Designing a minibinder against a Shinella zinc ribbon domain-containing protein

The target, a zinc ribbon domain-containing protein from Shinella, or possibly one domain of it: MTDTNATAAFHCPECKSPINAGAKRCGSCGTELNTRMRYFLRASQFIAAALVFVSLWQYATSTTDTVKTSVSFKIAAAGCWPEGIAVSVVNAEKDRVLEWREMRLVSVNEIEVDEPMLFQPGQPRHLGPLSTTNLIFARQESDTRTVGQTCVGGCAMTVSLTAQDVDGSKATTATTECTWTPEKPPLD

The starting binder: SEKEARRAELERQIEEAQRRMDVLAEKIKEKKAELEDEEDEEELKELKFMYTNNWMWKKFYIIQLEQL

A model of the two together, with the target as the first chain:
Amino acid sequence: MTDTNATAAFHCPECKSPINAGAKRCGSCGTELNTRMRYFLRASQFIAAALVFVSLWQYATSTTDTVKTSVSFKIAAAGCWPEGIAVSVVNAEKDRVLEWREMRLVSVNEIEVDEPMLFQPGQPRHLGPLSTTNLIFARQESDTRTVGQTCVGGCAMTVSLTAQDVDGSKATTATTECTWTPEKPPLD
Amino acid sequence: SEKEARRAELERQIEEAQRRMDVLAEKIKEKKAELEDEEDEEELKELKFMYTNNWMWKKFYIIQLEQL
């Protein structure tokens, strides 16, 4: 009596082939017919993908967890010339060593230039806690001529110095201005 | 005092920078007189760079001396 639609009730949900009552798998396509098992298999695929994502996320956050807070330093004095820039810098940190990342010439006479300056060979790249050092950034002759053409009659330069903790940190940028006024050329 | 020691050190540094500049100036003059090939041009460029570097140090030490 209750078995009147057995053929109609037993078709594979994926390939529509007839299947025997009570079958665990479709004989035609091999699809798992246990509804609970099908959901478990799909759930395990999502769980595996989620675990990969969590692992990548943990790796990425672990990498960023090595980045410490910004350092504190200040530029105590500056001198500037068409030939380059010199600064006196104070590390205000009590127990951190600074590493100099870059010096940039931001502007000349308020005209944006935004070009990197090169550290001198042999100039220390680090500054110990609560210490002061001088840094100098000289331009090569060809670059000096370009700045000299812009600075005829004198100029105001804006420079920025970027540093971070030698062990890694967010970078800190300090900016200063200096003015150059042409001197009477020596007539040797 | 500490200021006087700093002043003396700055004056010493200015004199040393000037001495290095004087030596480099003579080397530059000699190299310019004997300029013959591409290697000579590159050496002259390096000597001029070293001169400019010492000149900037001297200028910056003078700035610091004036701030004392």
């Amino acid at each position: 009596m209750t078995d009147t639609n057995a053929t109609a009730a037993f078709h594979c949900p994926e390939c529509k082939s007839p299947i025997n009552a009570g079958a665990k798998r479709c004989g035609s396509c091999g699809t798992e017919l246990n509804t609970r098992m099908r959901y478990f298999l799909r759930a395990s695929q999502f769980i595996a993908a989620a675990l990969v994502f969590v692992s990548l996320w943990q790796y990425a956050t672990s990498t960023t967890d090595t980045v410490k807070t910004s350092v504190s330093f200040k530029i105590a004095a500056a001198g500037c010339w068409p030939e380059g820039i010199a600064v006196s810098v104070v590390n205000a940190e009590k127990d951190r060593v600074l590493e100099w990342r870059e010096m940039r010439l931001v502007s000349v006479n308020e005209i944006e230039v935004d070009e990197p300056m090169l550290f001198q060979p042999g100039q220390p790249r680090h500054l110990g806690p609560l210490s002061t050092t001088n840094l100098i950034f000289a331009r090569q002759e060809s670059d000096t001529r370009t700045v000299g053409q812009t600075c005829v009659g004198g100029c105001a330069m804006t420079v920025s110095l970027t540093a971070q903790d030698v062990d890694g940190s967010k970078a800190t940028t300090a900016t200063t201005e200096c003015t150059w006024t042409p001197e009477k050329p020596p007539l040797d | 005092s500490e200021k006087e020691a700093r002043r003396a050190e700055l004056e010493r540094q200015i004199e040393e920078a000037q001495r290095r500049m004087d030596v480099l100036a003579e080397k530059i003059k000699e190299k310019k007189a004997e300029l013959e090939d591409e290697e000579d041009e590159e050496e002259l460029k390096e000597l001029k760079f070293m001169y400019t570097n010492n000149w900037m140090w001297k200028k910056f030490y003078i700035i610091q001396l004036e701030q004392l």

The binder's second helix lies against strands and loops of the target. On the target's side are Trp81, a mostly small-residue strand surface formed by Ala77, Ala78 and Ala86 to Ser88, and neighbors including Glu83, Gln120, Asn134, Ile136 and Glu183. Below, residues numbered up to 68 are the binder's, and higher numbers are the target's. Nothing here is measured: all structures and binding effects are computed predictions.

The first round changes the binder's Lys45 to Met, Trp55 to Phe, Lys59 to Thr and Phe60 to Leu. Lys45 has no steady contact, Trp55 and Lys59 lean on the target's Trp81, Lys59 also pairs with Glu183, and Phe60 covers the alanine-rich surface. Does the set help, hurt or do nothing? It hurts predicted binding badly, leaving no reliable bound arrangement. Threonine cannot form the salt bridge, which may contribute, but four simultaneous substitutions obscure the cause.

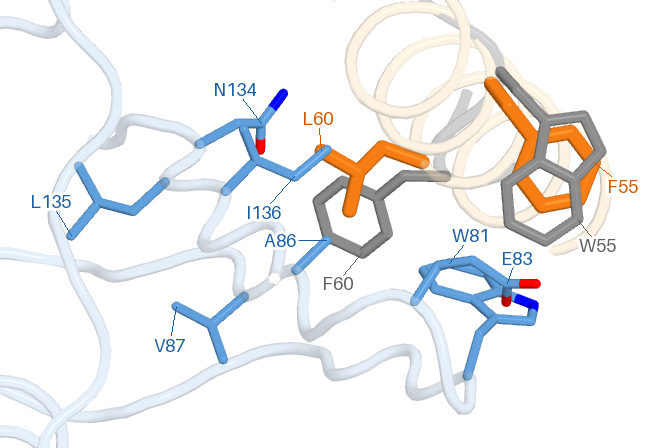
Phe60 to Leu and Trp55 to Phe, overlaid on the earlier pose near Trp81, Glu83 and Ala86, with old side chains gray, new ones orange and target residues blue. Here and below, any dashes link polar atoms that lie close in one sampled model; the description keeps to bonds found in a majority of the models.

Next come Trp57 to Tyr, Lys59 to Gln and Phe60 to Asn. Trp57 rests on the target's Asn134 and Ile136, while the other two supply the salt bridge and the strand cover. Are these tolerated without loss of affinity? No, predicted affinity falls steeply, and the binder finds no convincing placement. Removing the charge and putting a polar amide on a largely nonpolar surface are both plausible costs.

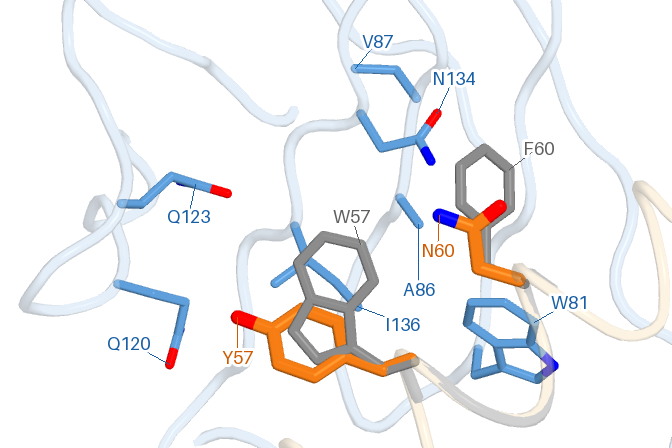
Phe60 to Asn and Trp57 to Tyr, overlaid on the earlier pose near Ala86, Asn134 and Ile136.

Now take Phe49 to Thr, Met56 to Trp, Phe60 to Ile and Gln64 to Thr. Phe49 touches the target's Gln120, Met56 nestles among Trp81, Gly84 and Ile136, Phe60 lies on the strands, and Gln64 hydrogen bonds to Asn134. Does this variant bind less well than the running best? Yes, far less well in the prediction, with no dependable pose. A rigid tryptophan may not fit where flexible methionine does.

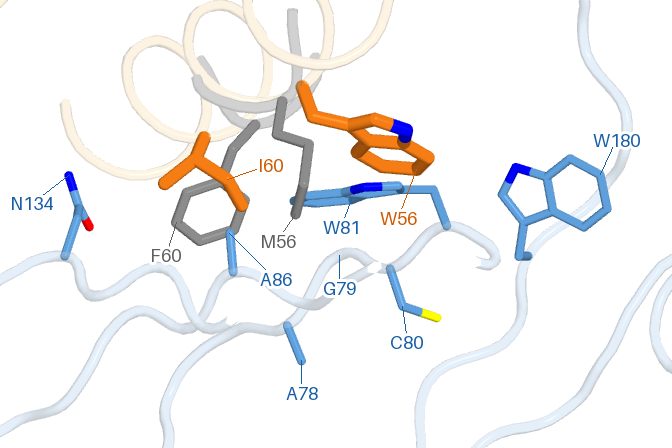
Phe60 to Ile and Met56 to Trp near the target's Ala78, Trp81 and Ala86.

The following round makes Lys32 to Glu, Trp57 to Leu and Phe60 to Leu. Lys32, in the first helix, has no lasting target contact, and the two aromatics share the target's Asn134. Helpful, harmful or neutral? The predicted gain is large, and all three are carried into a new running best.

Leu60 reaches the same residues as phenylalanine, and Leu57 keeps Asn134 but leaves Ile136. Gln64 loses its hydrogen bond, while Lys48 gains the target's Leu187, Tyr51 gains Pro185, and Asn53 hydrogen bonds to Gln120. Smaller side chains may let the helix settle more fully, though no single substitution can be credited. Leu60 also appears in the first round, so it evidently cannot secure binding alone.

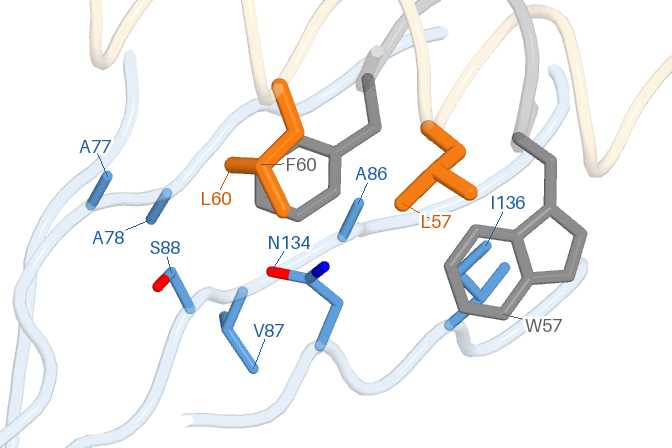
Phe60 to Leu and Trp57 to Leu beside the target's Ala77, Ala86, Asn134 and Ile136.

Consider Lys48 to Thr, Met56 to Ser and Lys59 to Arg. These positions touch the target's Leu187, the Trp81 and Ile136 patch, and Glu183, respectively. Does affinity survive? No, it is predicted to drop sharply, and the docking becomes uncertain. Arginine keeps the positive charge, so suspicion falls more on the shortened side chains, especially a serine too small to fill methionine's place.

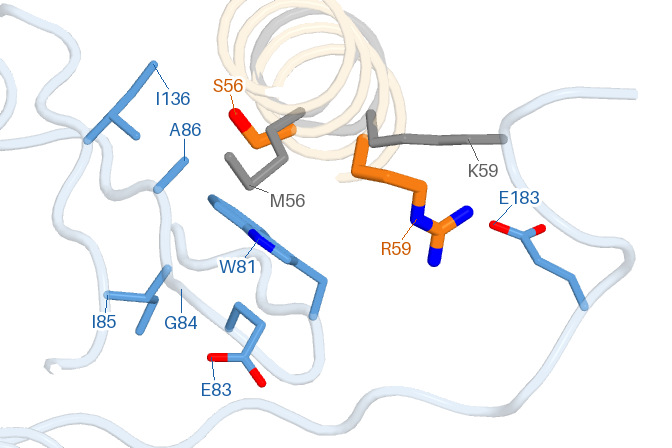
Met56 to Ser and Lys59 to Arg near the target's Trp81, Ile136 and Glu183.

Another round combines Lys48 to Arg, Trp55 to Asp and Gln67 to Phe. Lys48 meets the target's Leu187, Trp55 spans Trp81 and Glu183 to Pro185, and Gln67 only grazes Ala76 and Ala77. Is binding weaker than for the running best? Yes, it is computed to be much weaker, with no trustworthy complex. Aspartate gives up a broad ring and brings negative charge near Glu183, probably a double penalty.

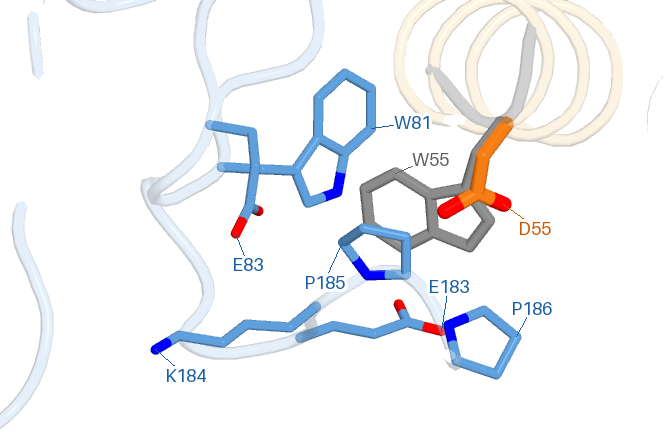
Trp55 to Asp, overlaid on the earlier pose near Trp81, Glu183 and Pro185.

Then come Phe49 to Gln, Met56 to Leu, Lys59 to Asn and Leu60 to Ile. Phe49 lies against the target's Gln120 and Ala138, Met56 and Lys59 against Trp81, and Leu60 across the strands. Do these help, hurt or cancel out? They hurt greatly in the prediction, and no clear pose emerges. The salt bridge is unavailable, and positions 56 and 60 may need a particular shape as well as hydrophobicity.

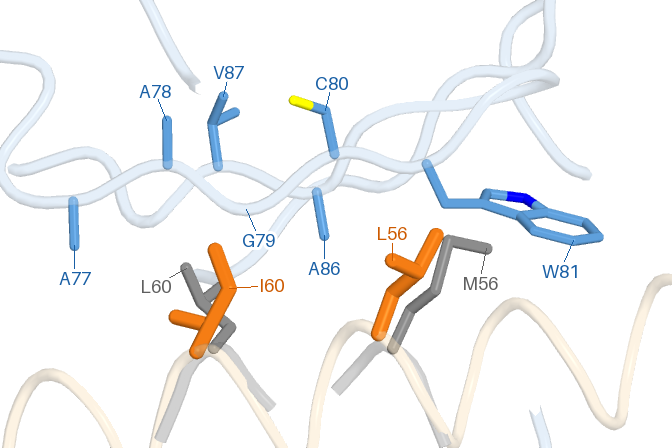
Leu60 to Ile and Met56 to Leu near the target's Ala78, Trp81 and Ala86.

Try Tyr51 to Leu, Asn53 to Leu, Leu60 to Ile and Ile63 to Leu. Tyr51 covers the target's Pro185 to Leu187, Asn53 bonds to Gln120, Leu60 covers the strands, and Ile63 touches Trp81. Are they tolerated? No, much predicted affinity is lost. Leu51 keeps only Leu187, Leu53 cannot make the hydrogen bond, Ile60 misses Ser88, and Leu63 leaves Trp81. Several small losses probably add up.

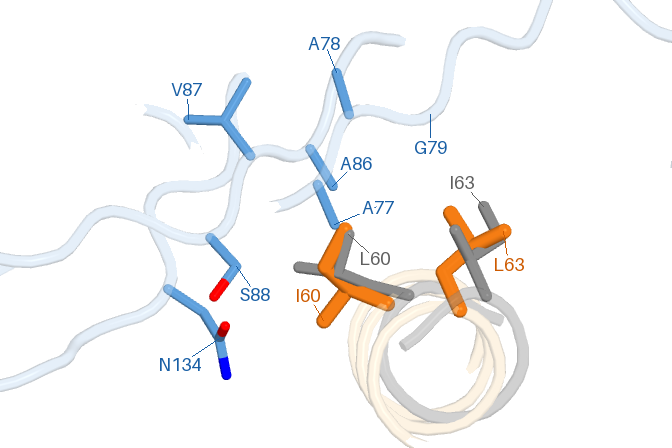
Leu60 to Ile and Ile63 to Leu by the target's Ala77, Ala78, Gly79 and Ser88.

The next substitutions are Asn53 to Asp, Lys59 to Arg and Tyr61 to Ile. Asn53 and Tyr61 hydrogen bond to the target's Gln120 and Asn134, and Lys59 pairs with Glu183. Does this variant bind less well? No, it is predicted to bind about as well, and the running best stays unchanged. Arg59 preserves both the salt bridge and the Trp81 contact. Both hydrogen bonds disappear, as does Ile63's contact with Trp81, suggesting that none is indispensable.

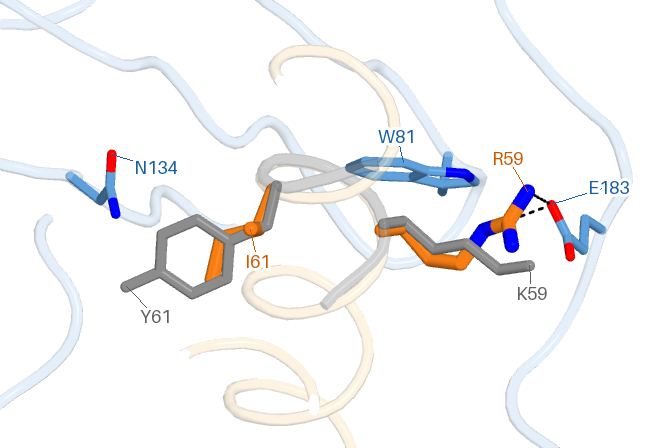
Lys59 to Arg and Tyr61 to Ile with the target's Trp81, Asn134 and Glu183.

Now weigh Tyr51 to Met, Asn53 to Gln, Tyr61 to Phe and Ile63 to Arg. The originals contact the target's Pro185 to Leu187, Gln120, Asn134 and Trp81, in that order. Gain, loss or no change? The prediction is a large loss. Arg63 trades Trp81 for a hydrogen bond to the Ala78 backbone, Gln53 leaves Gln120, and Phe61 rests on Asn134. Met51 loses both prolines, hinting that they suit a flat ring, even though Met21 and Trp55 now reach Pro186.

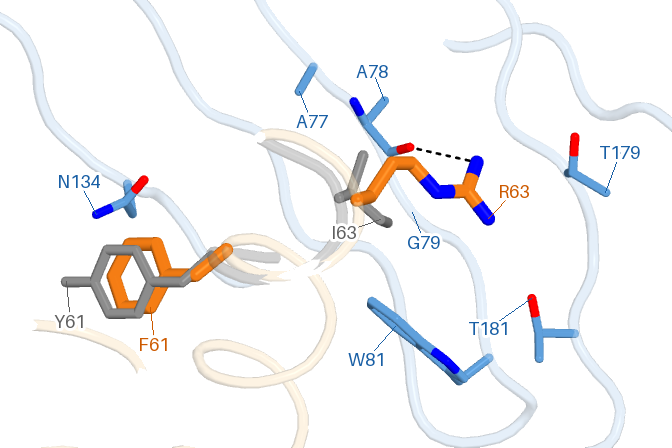
Ile63 to Arg and Tyr61 to Phe near the target's Ala78, Trp81 and Asn134.

A further round brings Tyr51 to Leu, Met56 to Val and Gln64 to Leu. Tyr51 lies on the target's proline pair, Met56 between Trp81 and Ile136, and Gln64 on Ala77. Is affinity retained? No, the predicted loss is severe, and the binder's position becomes unreliable. The ring at 51 is gone again, and short, branched valine probably lacks methionine's reach.

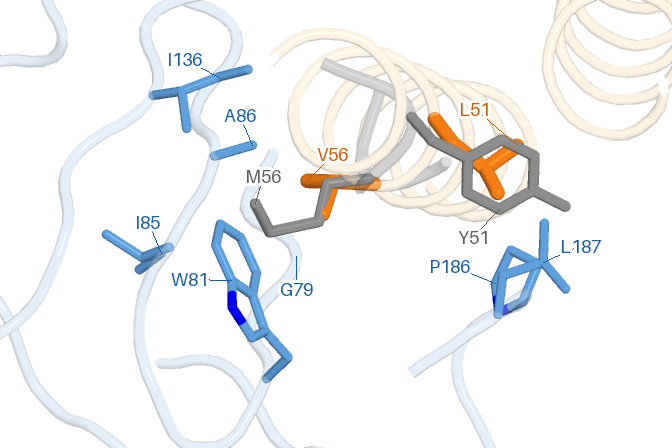
Met56 to Val and Tyr51 to Leu near the target's Trp81, Ile136 and Pro186.

Take Tyr51 to Phe, Trp55 to Glu, Tyr61 to Trp and Gln67 to Gly. Tyr51 and Trp55 share the target's Pro185, Tyr61 bonds to Asn134, and Gln67 skims Ala76 and Ala77. Does binding fall below the running best? Yes, far below by prediction, without a credible pose. Glutamate is a likely culprit because, like aspartate, it replaces tryptophan with an acid beside Glu183.

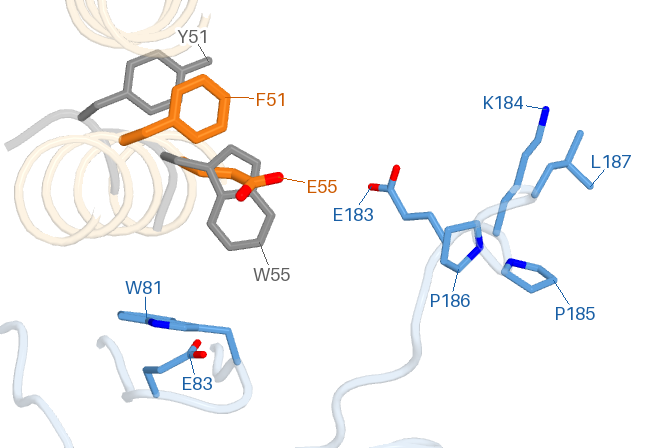
Trp55 to Glu and Tyr51 to Phe near the target's Trp81, Glu183 and Pro185.

Next are Ala17 to Thr, Phe49 to Val, Tyr51 to Phe and Tyr61 to Phe. Ala17 has no steady contact, Phe49 meets the target's Gln120 and Ala138, Tyr51 covers Pro185 to Leu187, and Tyr61 bonds to Asn134. Do they help, hurt or change nothing? They help predicted binding, and all four join the running best.

Phe51 keeps all three loop contacts, so the ring seems to matter more than the hydroxyl. Val49 and Phe61 only brush the target, while Asn53 adds packing against Gln120 and Trp55 reaches Pro186. That closer fit may explain the gain, which belongs to the set as a whole.

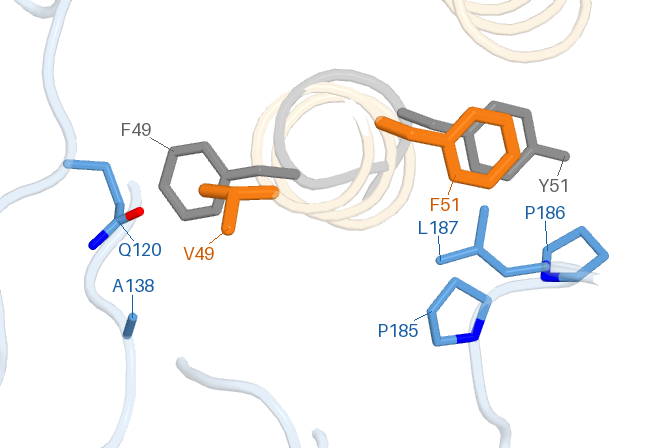
Tyr51 to Phe and Phe49 to Val beside the target's Gln120, Ala138, Pro185 and Pro186.

Now come Lys48 to Met, Trp55 to Tyr, Leu57 to Val and Lys59 to His. Lys48 touches the target's Leu187, Trp55 spans Trp81 and Glu183 to Pro186, Leu57 meets Asn134, and Lys59 pairs with Glu183. Are these tolerated? No, predicted affinity drops heavily. Met48 loses its contact, Tyr55 keeps only Trp81 and Pro186, Val57 shifts to Ile136, and His59 makes no salt bridge. Phe51 and Thr52 also leave Pro185, so a weakened hold on this loop is the likely cause.

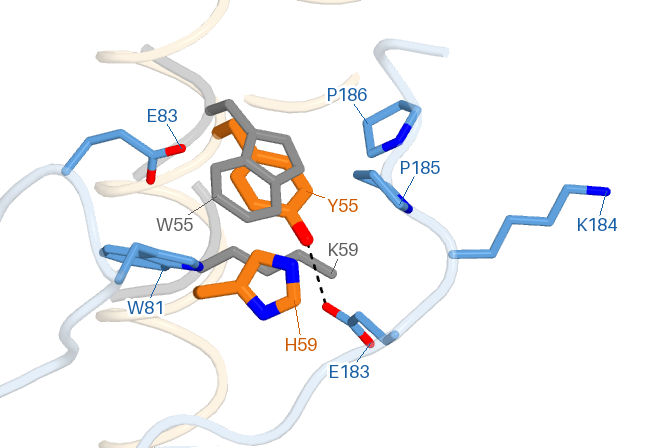
Trp55 to Tyr and Lys59 to His by the target's Trp81, Glu183 and Pro186.

Consider Asn53 to Ser, Trp55 to Thr, Gln64 to Trp and Gln67 to Trp. Asn53 contacts the target's Gln120 and Ile136, Trp55 links Trp81 with the proline loop, and both glutamines lightly touch Ala77. Does this variant bind less well than the running best? Yes, much less well as modelled, with no settled pose. Tryptophans at the edge apparently cannot replace the central one.

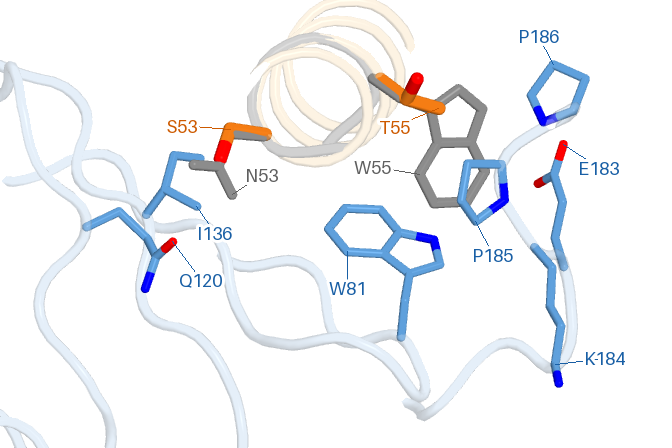
Trp55 to Thr and Asn53 to Ser, overlaid on the earlier pose near Trp81, Gln120 and Pro185.

The best design overall carries Ala17 to Thr, Lys32 to Glu, Phe49 to Val, Tyr51 to Phe, Trp57 to Leu, Phe60 to Leu and Tyr61 to Phe. It is predicted to bind far better than the start, with a confidently modelled interface.

Its sequence: SEKEARRAELERQIEETQRRMDVLAEKIKEKEAELEDEEDEEELKELKVMFTNNWMLKKLFIIQLEQL

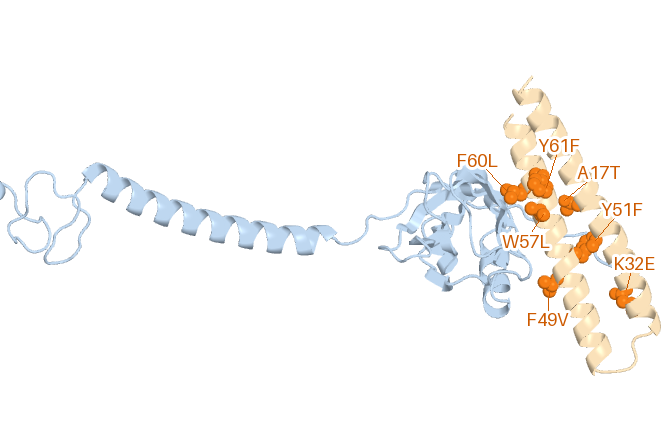
The whole final complex, with the target pale blue, the binder pale orange and side chains that differ from the start as orange spheres.

The predictions favor a helix that grips the target's Trp81 and the loop from Glu183 to Leu187. On the binder, that means tryptophan at 55, unbranched methionine at 56, a long positive side chain at 59 to pair with Glu183, and an aromatic ring at 51 over the prolines. Leucines at 57 and 60 suit Asn134 and the alanine-rich strands, with support from Lys48, Thr52, Asn53 and Ile63. Positions 49 and 61 appear more forgiving.

The predictions disfavor acids or smaller residues at 55, any tested replacement of Met56, loss of the charge at 59, nonaromatic residues at 51, and isoleucine or asparagine at 60. Because every round changes several residues together, these preferences are inferences from recurring patterns.